# Fitting a nanobody to a surface of mixed charge

A protein surface that sets acidic side chains near arginines poses a chemical problem: a charge that suits one patch may be repelled by the next, and any polar group buried between them needs a partner to replace its water. Here that surface belonged to a dinitrogenase iron-molybdenum cofactor biosynthesis protein from Thermodesulfobacteriota, and the binder was a nanobody. All structures and outcomes below were predicted by a model, and none was measured.

Target sequence: MATGPDAADPGIAHFPTPRRYTMRIAIASTDGKSVNEHFGRTLQFWIYDLGPDGVRFVAARPVTPLSTGDPHHPFDEGRFAGIAEAIEDCRRVYCARIGDRPAAELAARGIEVVVQPGPLPAAP

Starting nanobody: QVQLVESGGGLVQAGGSLRLACIASGRIFSNYVIAWFRQAPGKEREFVAAIFWSGRRTYYGESVKGRFTISRDNAKNTVYLQMNRLKPEDTAVYFCAAGRPRYGGILEEDEVKFWGQGTQVTVSS

The two are predicted to dock like this:
């Protein structure tokens, strides 16, 4: 049966844009329509495939927030692991803000962090 | 320094099974997607399977889906490829690879950062 995890990823069998021009991204957002949340406080990440023609929605992935906004709260490795799993297939994360430790952890995995509040990205 | 080491290749009869292992350095194991590619004589190297850090997100090439299973053991920094119901068409050198896919879980060759040396799998009819 061809309904496994690959069936949940649009564009696996046939890409409307060649793969080299398409990137999966995660957006920290309240509504998926703009980049408006702190990486560590967002309640979900909105997943898009971003190409030359704009974004195509993939999923909204709920997470346990990394922090409550208290800068003295210790880095929670277990909460970060859950967030990392939710976005591990993304090459880029857009957020309004992010702390130094989470940014370093994402960079180690090759996930680019873009701190750019405002409209959704229009191109890679 | 050797970054990825494959093992488990060999000769097997059609319909049989074989389990490949790829031991990665801890930095590679933790920071890259681990995948298998294969190359049959006279053919281009092709993607076989990939597994992400969580162990729950996996992807397979169409020709092996349903027959091969990729998994990881974090205690041993090892990724396994269980190959069942092997066919002569599966004969190839199998390479462990580490990279960062742009999207989905299928790596293109230009997204691979580290390659293993390869292990031969031969399936006799």
């Amino acid at each position: 049966m061809a309904t496994g995890p690959d069936a949940a990823d649009p564009g696996i069998a046939h890409f409307p844009t060649p793969r080299r021009y398409t990137m999966r991204i995660a957006i920290a957002s309240t509504d998926g329509k703009s980049v408006n949340e702190h990486f560590g406080r967002t309640l979900q990440f909105w997943i898009y495939d971003l190409g030359p023609d704009g974004v195509r929605f993939v999923a909204a992935r709920p997470v346990t927030p990394l922090s409550t906004g208290d800068p003295h709260h210790p880095f929670d490795e277990g909460r970060f692991a859950g967030i990392a799993e939710a976005i591990e297939d993304c090459r880029r994360v857009y957020c309004a803000r992010i702390g130094d430790r989470p940014a370093a952890e994402l960079a180690a995995r090759g996930i680019e962090v873009v701190v750019q509040p405002g409209p959704l990205p229009a191109a890679p | 320094q050797v970054q990825l080491v494959e093992s488990g290749g060999g000769l097997v009869q059609a319909g049989g099974s074989l389990r490949l292992a790829c031991i990665a350095s801890g930095r590679i194991f933790s920071n890259y997607v681990i995948a298998w590619f294969r190359q049959a004589p006279g053919k281009e190297r092709e993607f076989v399977a990939a597994i992400f850090w969580s162990g729950r997100r996996t992807y397979y090439g169409e020709s092996v889906k349903g027959r091969f299973t990729i998994s990881r053991d974090n205690a041993k920094n090892t990724v396994y490829l269980q190959m069942n119901r092997l066919k002569p068409e599966d004969t190839a050198v199998y390479f462990c690879a580490a990279g960062r896919p742009r999207y989905g879980g299928i790596l293109e060759e230009d997204e691979v950062k580290f390659w293993g040396q390869g292990t031969q799998v031969t399936v006799s009819s």

Numbering runs sequentially along each chain, without an antibody scheme. Every substitution was made in the binder, and each mutant was compared with the parent sequence, the best design up to that point.

## CDR2 and the acidic patch

The first mutant combined Ser54 to Asn with Thr58 to Lys. Ser54 had rested against target Glu85 and hydrogen-bonded to target Glu88, while Thr58 had no lasting contact. Scoring the pair suggested much poorer binding. The model could not place this mutant reliably, though a longer side chain may have fitted the serine's site badly.

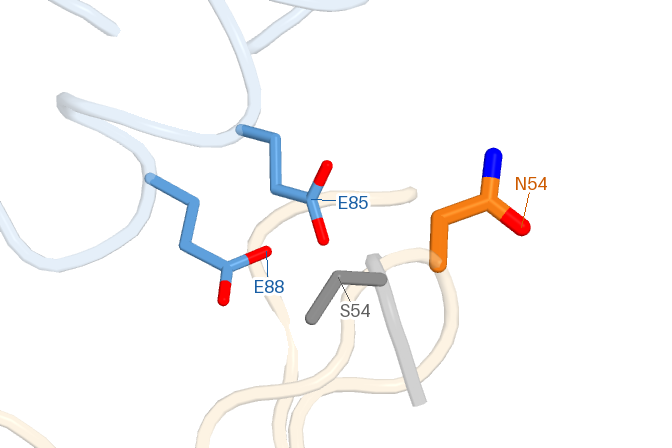
Ser54 to Asn is shown near target Glu85 and Glu88, with the old side chain gray, the new one orange and target residues blue. Here and below, any dashes link polar atoms that lie close in one sampled model; a bond that most other predictions lack is treated as absent in the text.

Next came Phe52 to Ile and Tyr59 to Arg. The phenylalanine had lain against target Glu88 and Asp89, and the tyrosine had grazed Asp89. Following these substitutions, predicted binding was greatly reduced. No dependable complex emerged; perhaps isoleucine could not replace the ring's flat face.

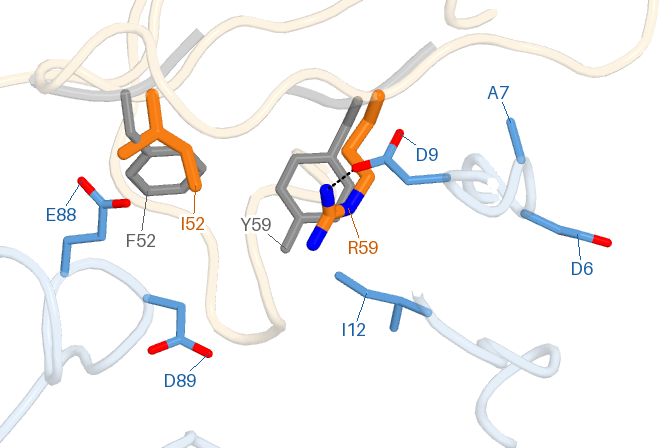
Phe52 to Ile and Tyr59 to Arg are shown with target residues including Glu88 and Asp89.

## CDR3 and the target's arginines

Val33 to Ala, in CDR1, was paired with Glu111 to Asp. Val33 had no steady partner, and Glu111 only brushed target Arg19. The pair was predicted to disfavor complex formation. Asp111 gained a salt bridge to target Arg91, but binder Asn31 and Arg100 lost hold of target Ala108, and binder Tyr103 lost its hydrogen bond to target Arg19. These losses may have outweighed the new charge pair.

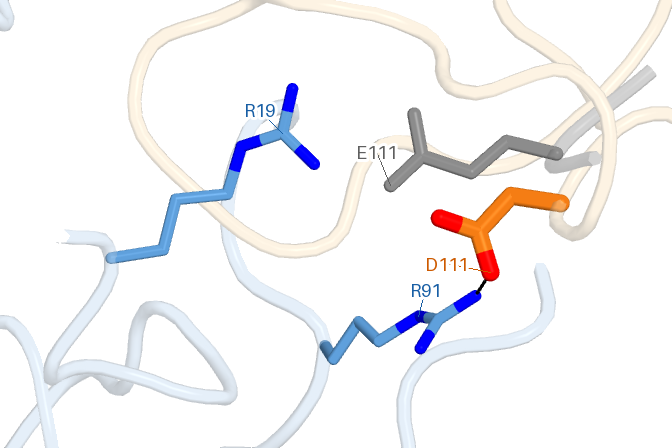
Glu111 to Asp is shown with target Arg19 and Arg91.

Arg100 to Gln came with Pro101 to Asp. Arg100 had lain along target Arg109 and Gly110, hydrogen-bonding to target Arg91 and the backbone of Ala108 and Arg109; Pro101 had skimmed Arg91. Scoring suggested poorer binding. In a shifted pose, Gln100 kept only the bond to Arg109, and Asp101 found no partner. Arginine's reach probably mattered, although losing proline may also have loosened the loop.

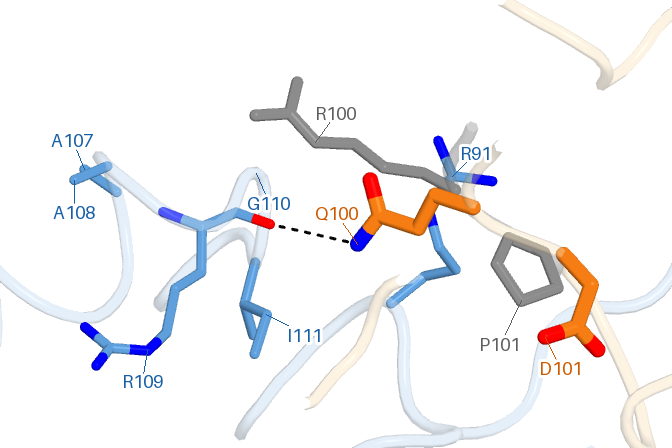
Arg100 to Gln and Pro101 to Asp are shown with target Arg91 and the stretch from Ala107 to Ile111.

## The CDR2 side chains around target Glu88

Phe52 to Arg and Trp53 to Asp replaced two rings. Phe52 had covered target Glu88 and Asp89, and Trp53 had touched target Glu88 and Arg109. Following the exchange, modelled binding was reduced. The binder moved, and Arg52 reached the backbone of Glu88 without forming a salt bridge, while Asp53 kept just a backbone hydrogen bond to Glu88. Charge was apparently a poor replacement for aromatic surface.

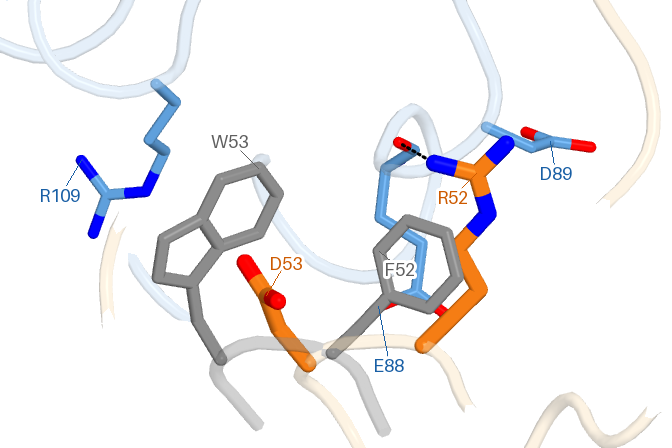
Phe52 to Arg and Trp53 to Asp are shown with target Glu88, Asp89 and Arg109.

Arg57 to Thr was tested with Arg102 to Ser. Arg57 had formed salt bridges with target Glu88 and Asp89 and bonded to the Glu85 backbone, despite the like charge of target Arg61 nearby. Arg102 had hydrogen-bonded to the backbone of target Arg20 and Arg24, close to target Arg91. The model indicated that this pair disfavored complex formation. The pose changed, Thr57 offered Glu88 a neutral hydrogen bond, and Ser102 made only faint contact. Relieving repulsion seemingly did not repay the lost bonds.

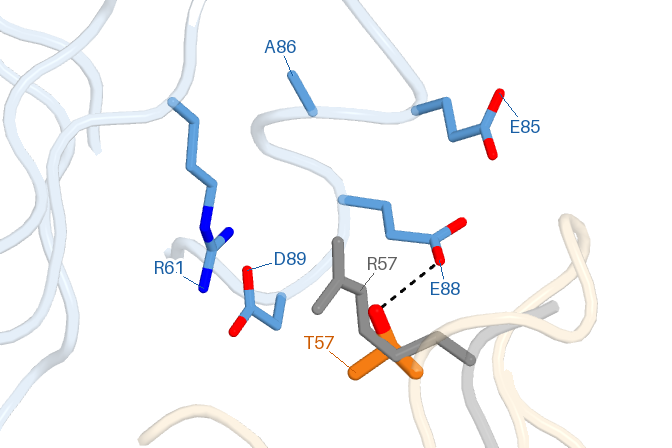
Arg57 to Thr is shown with target Arg61, Glu85, Glu88 and Asp89.

## CDR3 beside target Thr22, and CDR1 beside the helix

Gly104 to Val accompanied Glu108 to Tyr. The glycine had hardly met target Arg24 and Asp89, while the glutamate held a salt bridge to target Arg19. Scoring suggested better binding, and this mutant became the parent sequence. In an adjusted pose, Val104 nestled against target Thr22 and Arg24 and made a backbone-to-backbone hydrogen bond with Thr22. Tyr108 merely brushed Arg19, and binder Arg102 and Tyr103 gave up hydrogen bonds. Valine favors extended backbone and may have suited the neighboring target strand, but its effect was not isolated.

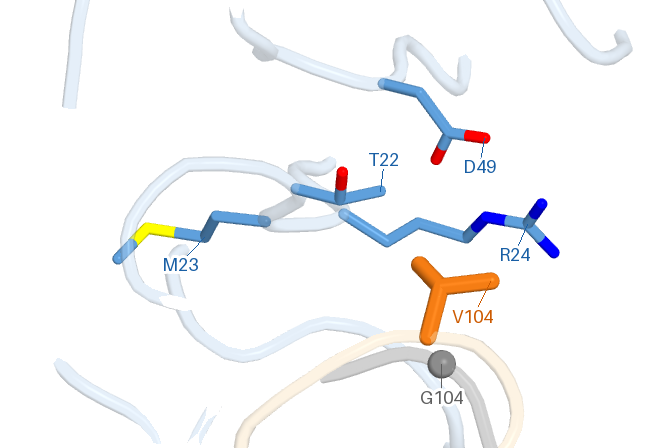
Gly104 to Val is shown with target Thr22, Met23, Arg24 and Asp49, with the old binder laid onto the new pose.

Asn31 to Lys was then combined with Tyr59 to Leu. In this parent, Asn31 only grazed target Arg109, and Tyr59 did the same with target Asp89. Following both substitutions, predicted binding was enhanced, and both were carried forward. The pose shifted, with Lys31 lying against target Ala108 and Arg109 and Leu59 making no steady contact. Lysine's long hydrocarbon stem may have supplied useful packing despite the nearby positive charge.

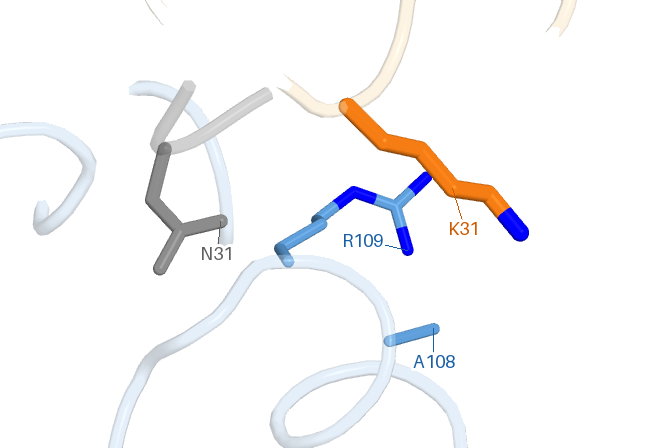
Asn31 to Lys is shown with target Ala108 and Arg109, with the old binder laid onto the new pose.

## Across CDR2 and CDR3

Phe52 to Arg returned, now with Tyr108 to Ala. Phe52 still covered target Glu88 and Asp89, whereas Tyr108 had no stable partner. The combination was predicted to strongly disfavor complex formation. No reliable pose remained, and the lost ring at 52 was the more plausible cause.

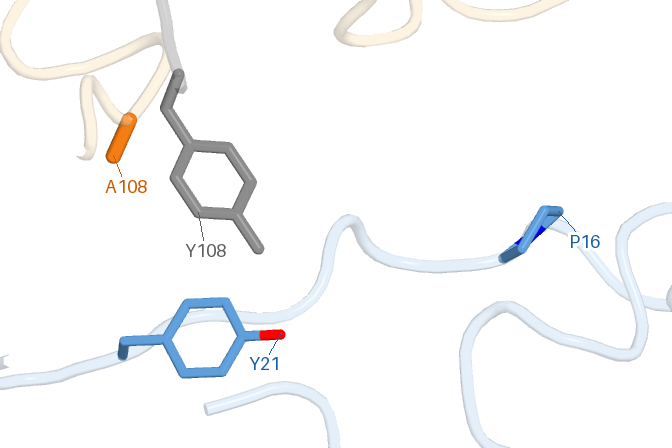
Tyr108 to Ala is shown with target Pro16 and Tyr21.

Arg57 to His was paired with Tyr103 to Leu. Arg57 bridged target Glu88 and Asp89, and Tyr103 now leaned on target Tyr21 and Thr22. Scoring suggested far poorer binding. In the altered pose, His57 hydrogen-bonded to target Arg61 and Glu88 but formed no salt bridge, and Leu103 touched only Tyr21. A mostly neutral histidine was probably a weak match for the acids.

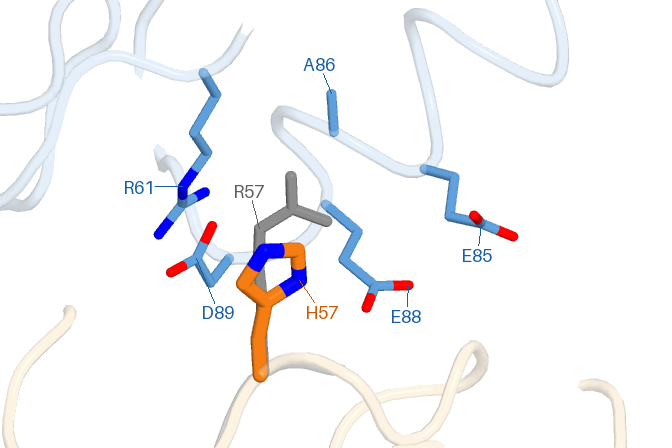
Arg57 to His is shown with target Arg61, Glu85, Glu88 and Asp89, with the old binder laid onto the new pose.

Ser54 to His came with Arg100 to Asn. The serine had bonded to target Glu88 beside Glu85; the arginine had bonded to the backbone of target Ala108 and lain along Arg109 and Gly110. Following these changes, computed binding was sharply reduced. The binder shifted, and His54 reached target Ala81 and Ala84 but lost the side-chain bond to Glu88. Asn100, presumably too short, scarcely met target Arg109.

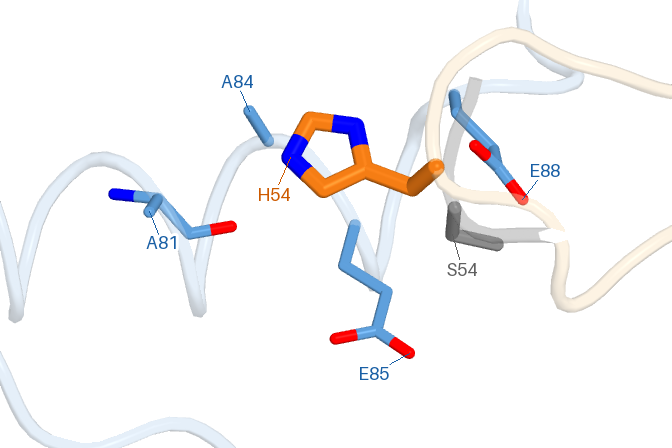
Ser54 to His is shown with target Ala81, Ala84, Glu85 and Glu88.

Arg102 to Gly and Tyr103 to Met altered neighbors that had rested on target Arg91 and on target Tyr21 and Thr22, respectively. The model indicated that they strongly disfavored complex formation. Met103 kept both partners, but Gly102 made little contact, the pose moved, and binder Arg100 lost its grip on target Ala108 and Arg109. Glycine may have left the loop too flexible.

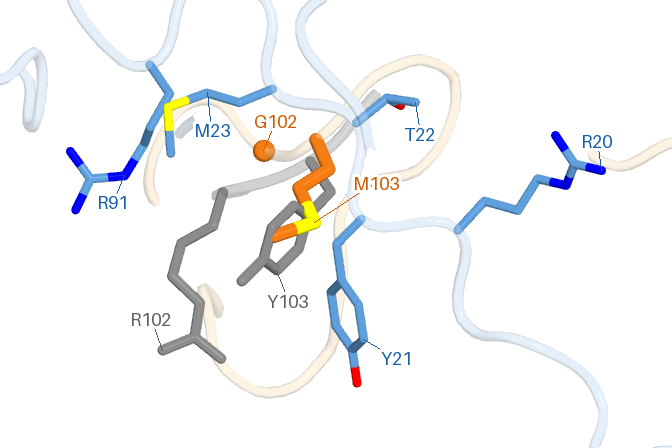
Arg102 to Gly and Tyr103 to Met are shown with target Arg20, Tyr21, Thr22, Met23 and Arg91.

Arg57 to Leu with Arg102 to Ser replaced the residues that engaged target Glu88 and Asp89 and target Arg91, respectively. Scoring suggested much poorer binding. Leu57 touched only Asp89, and Ser102 skimmed the surface. As with threonine and histidine at 57, the missing salt bridges offered a likely explanation.

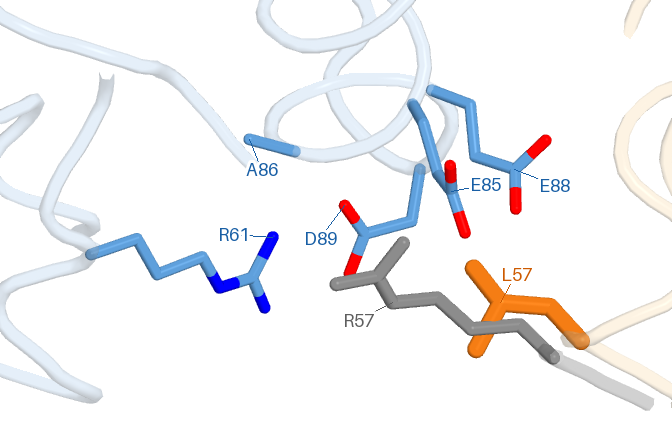
Arg57 to Leu is shown with target Arg61, Glu85, Glu88 and Asp89.

Arg102 to Phe was combined with Tyr108 to Arg. Arg102 had pressed against target Arg91, and Tyr108 had no regular contact. Following the substitutions, predicted binding was essentially unaltered, and the parent was kept. Phe102 lay against target Met23 and Arg91, while binder Arg108 found no partner. Bulk, more than charge, seemed to count at 102.

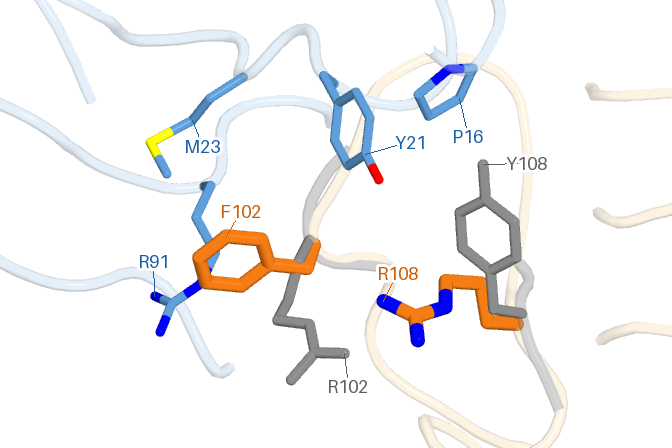
Arg102 to Phe and Tyr108 to Arg are shown with target Pro16, Tyr21, Met23 and Arg91.

## CDR2 along target Glu85 to Asp89

Trp53 to Glu was joined by Ser54 to Asn. Trp53 had spanned target Glu88, Arg109 and Ile111, and Ser54 had bonded to Glu88. The pair was predicted to strongly disfavor complex formation. The model settled on no trustworthy arrangement, plausibly because an acid replaced a broad ring beside the target's own acid.

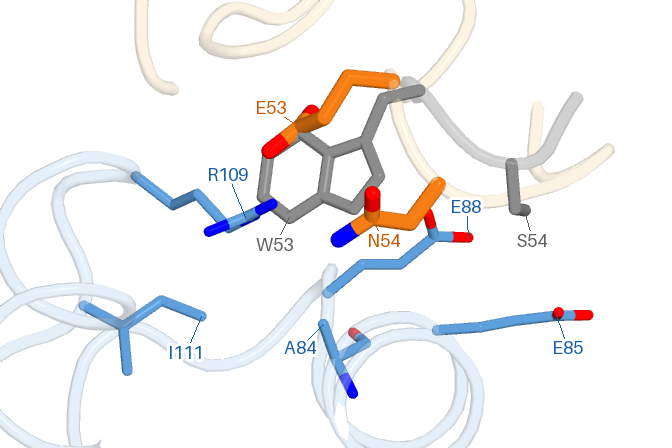
Trp53 to Glu and Ser54 to Asn are shown with target Glu85, Glu88, Arg109 and Ile111, with the mutant laid onto the parent's pose.

Phe52 to Val was tried with Arg56 to Lys. Phe52 had covered target Glu88 and Asp89, and Arg56 had formed a salt bridge with target Glu85. Scoring suggested far poorer binding. The mutant could not be positioned with confidence. Lysine preserved the charge, so suspicion fell mainly on the missing ring.

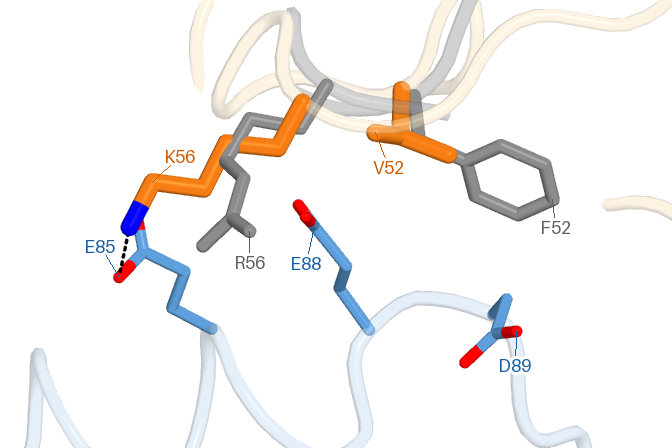
Phe52 to Val and Arg56 to Lys are shown with target Glu85, Glu88 and Asp89.

## What the target wants from a binder

The best design carried Asn31 to Lys, Tyr59 to Leu, Gly104 to Val and Glu108 to Tyr. It was predicted to bind far better than the starting nanobody, through a confidently modelled interface.

Final nanobody: QVQLVESGGGLVQAGGSLRLACIASGRIFSKYVIAWFRQAPGKEREFVAAIFWSGRRTLYGESVKGRFTISRDNAKNTVYLQMNRLKPEDTAVYFCAAGRPRYVGILYEDEVKFWGQGTQVTVSS

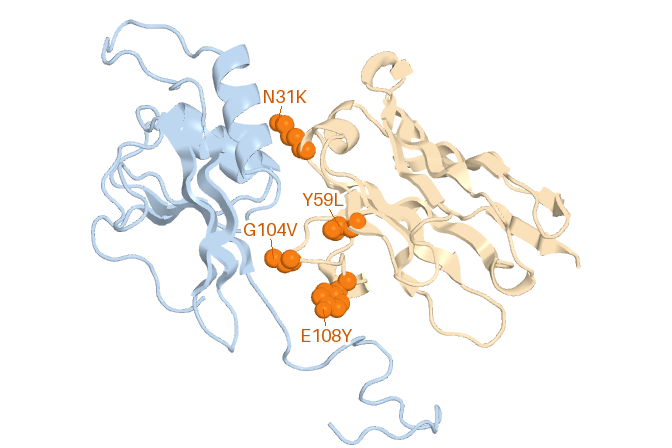
The final complex is shown with the target pale blue, the binder pale orange and the changed side chains as orange spheres.

Because substitutions always came in pairs, each position's preference remained an inference. At the target's acidic patch of Glu85, Glu88 and Asp89, the predictions favored a CDR2 with aromatic rings at 52 and 53, a small hydroxyl at 54, and arginines at 56 and 57. Near target Ala108 and Arg109, they favored long side chains, lysine at binder position 31 and arginine at 100. In the rest of CDR3, they favored a large residue at 102 against target Arg91, tyrosine at 103 against target Tyr21 and Thr22, and valine at 104 beside target Thr22 and Arg24.

The predictions argued against removing the CDR2 rings, enlarging Ser54, neutralizing Arg57, or shortening the binder's side chains at 100 and 102. They also cautioned against judging by charge alone, since one mutant gained a salt bridge and fared worse, while another gave one up and improved.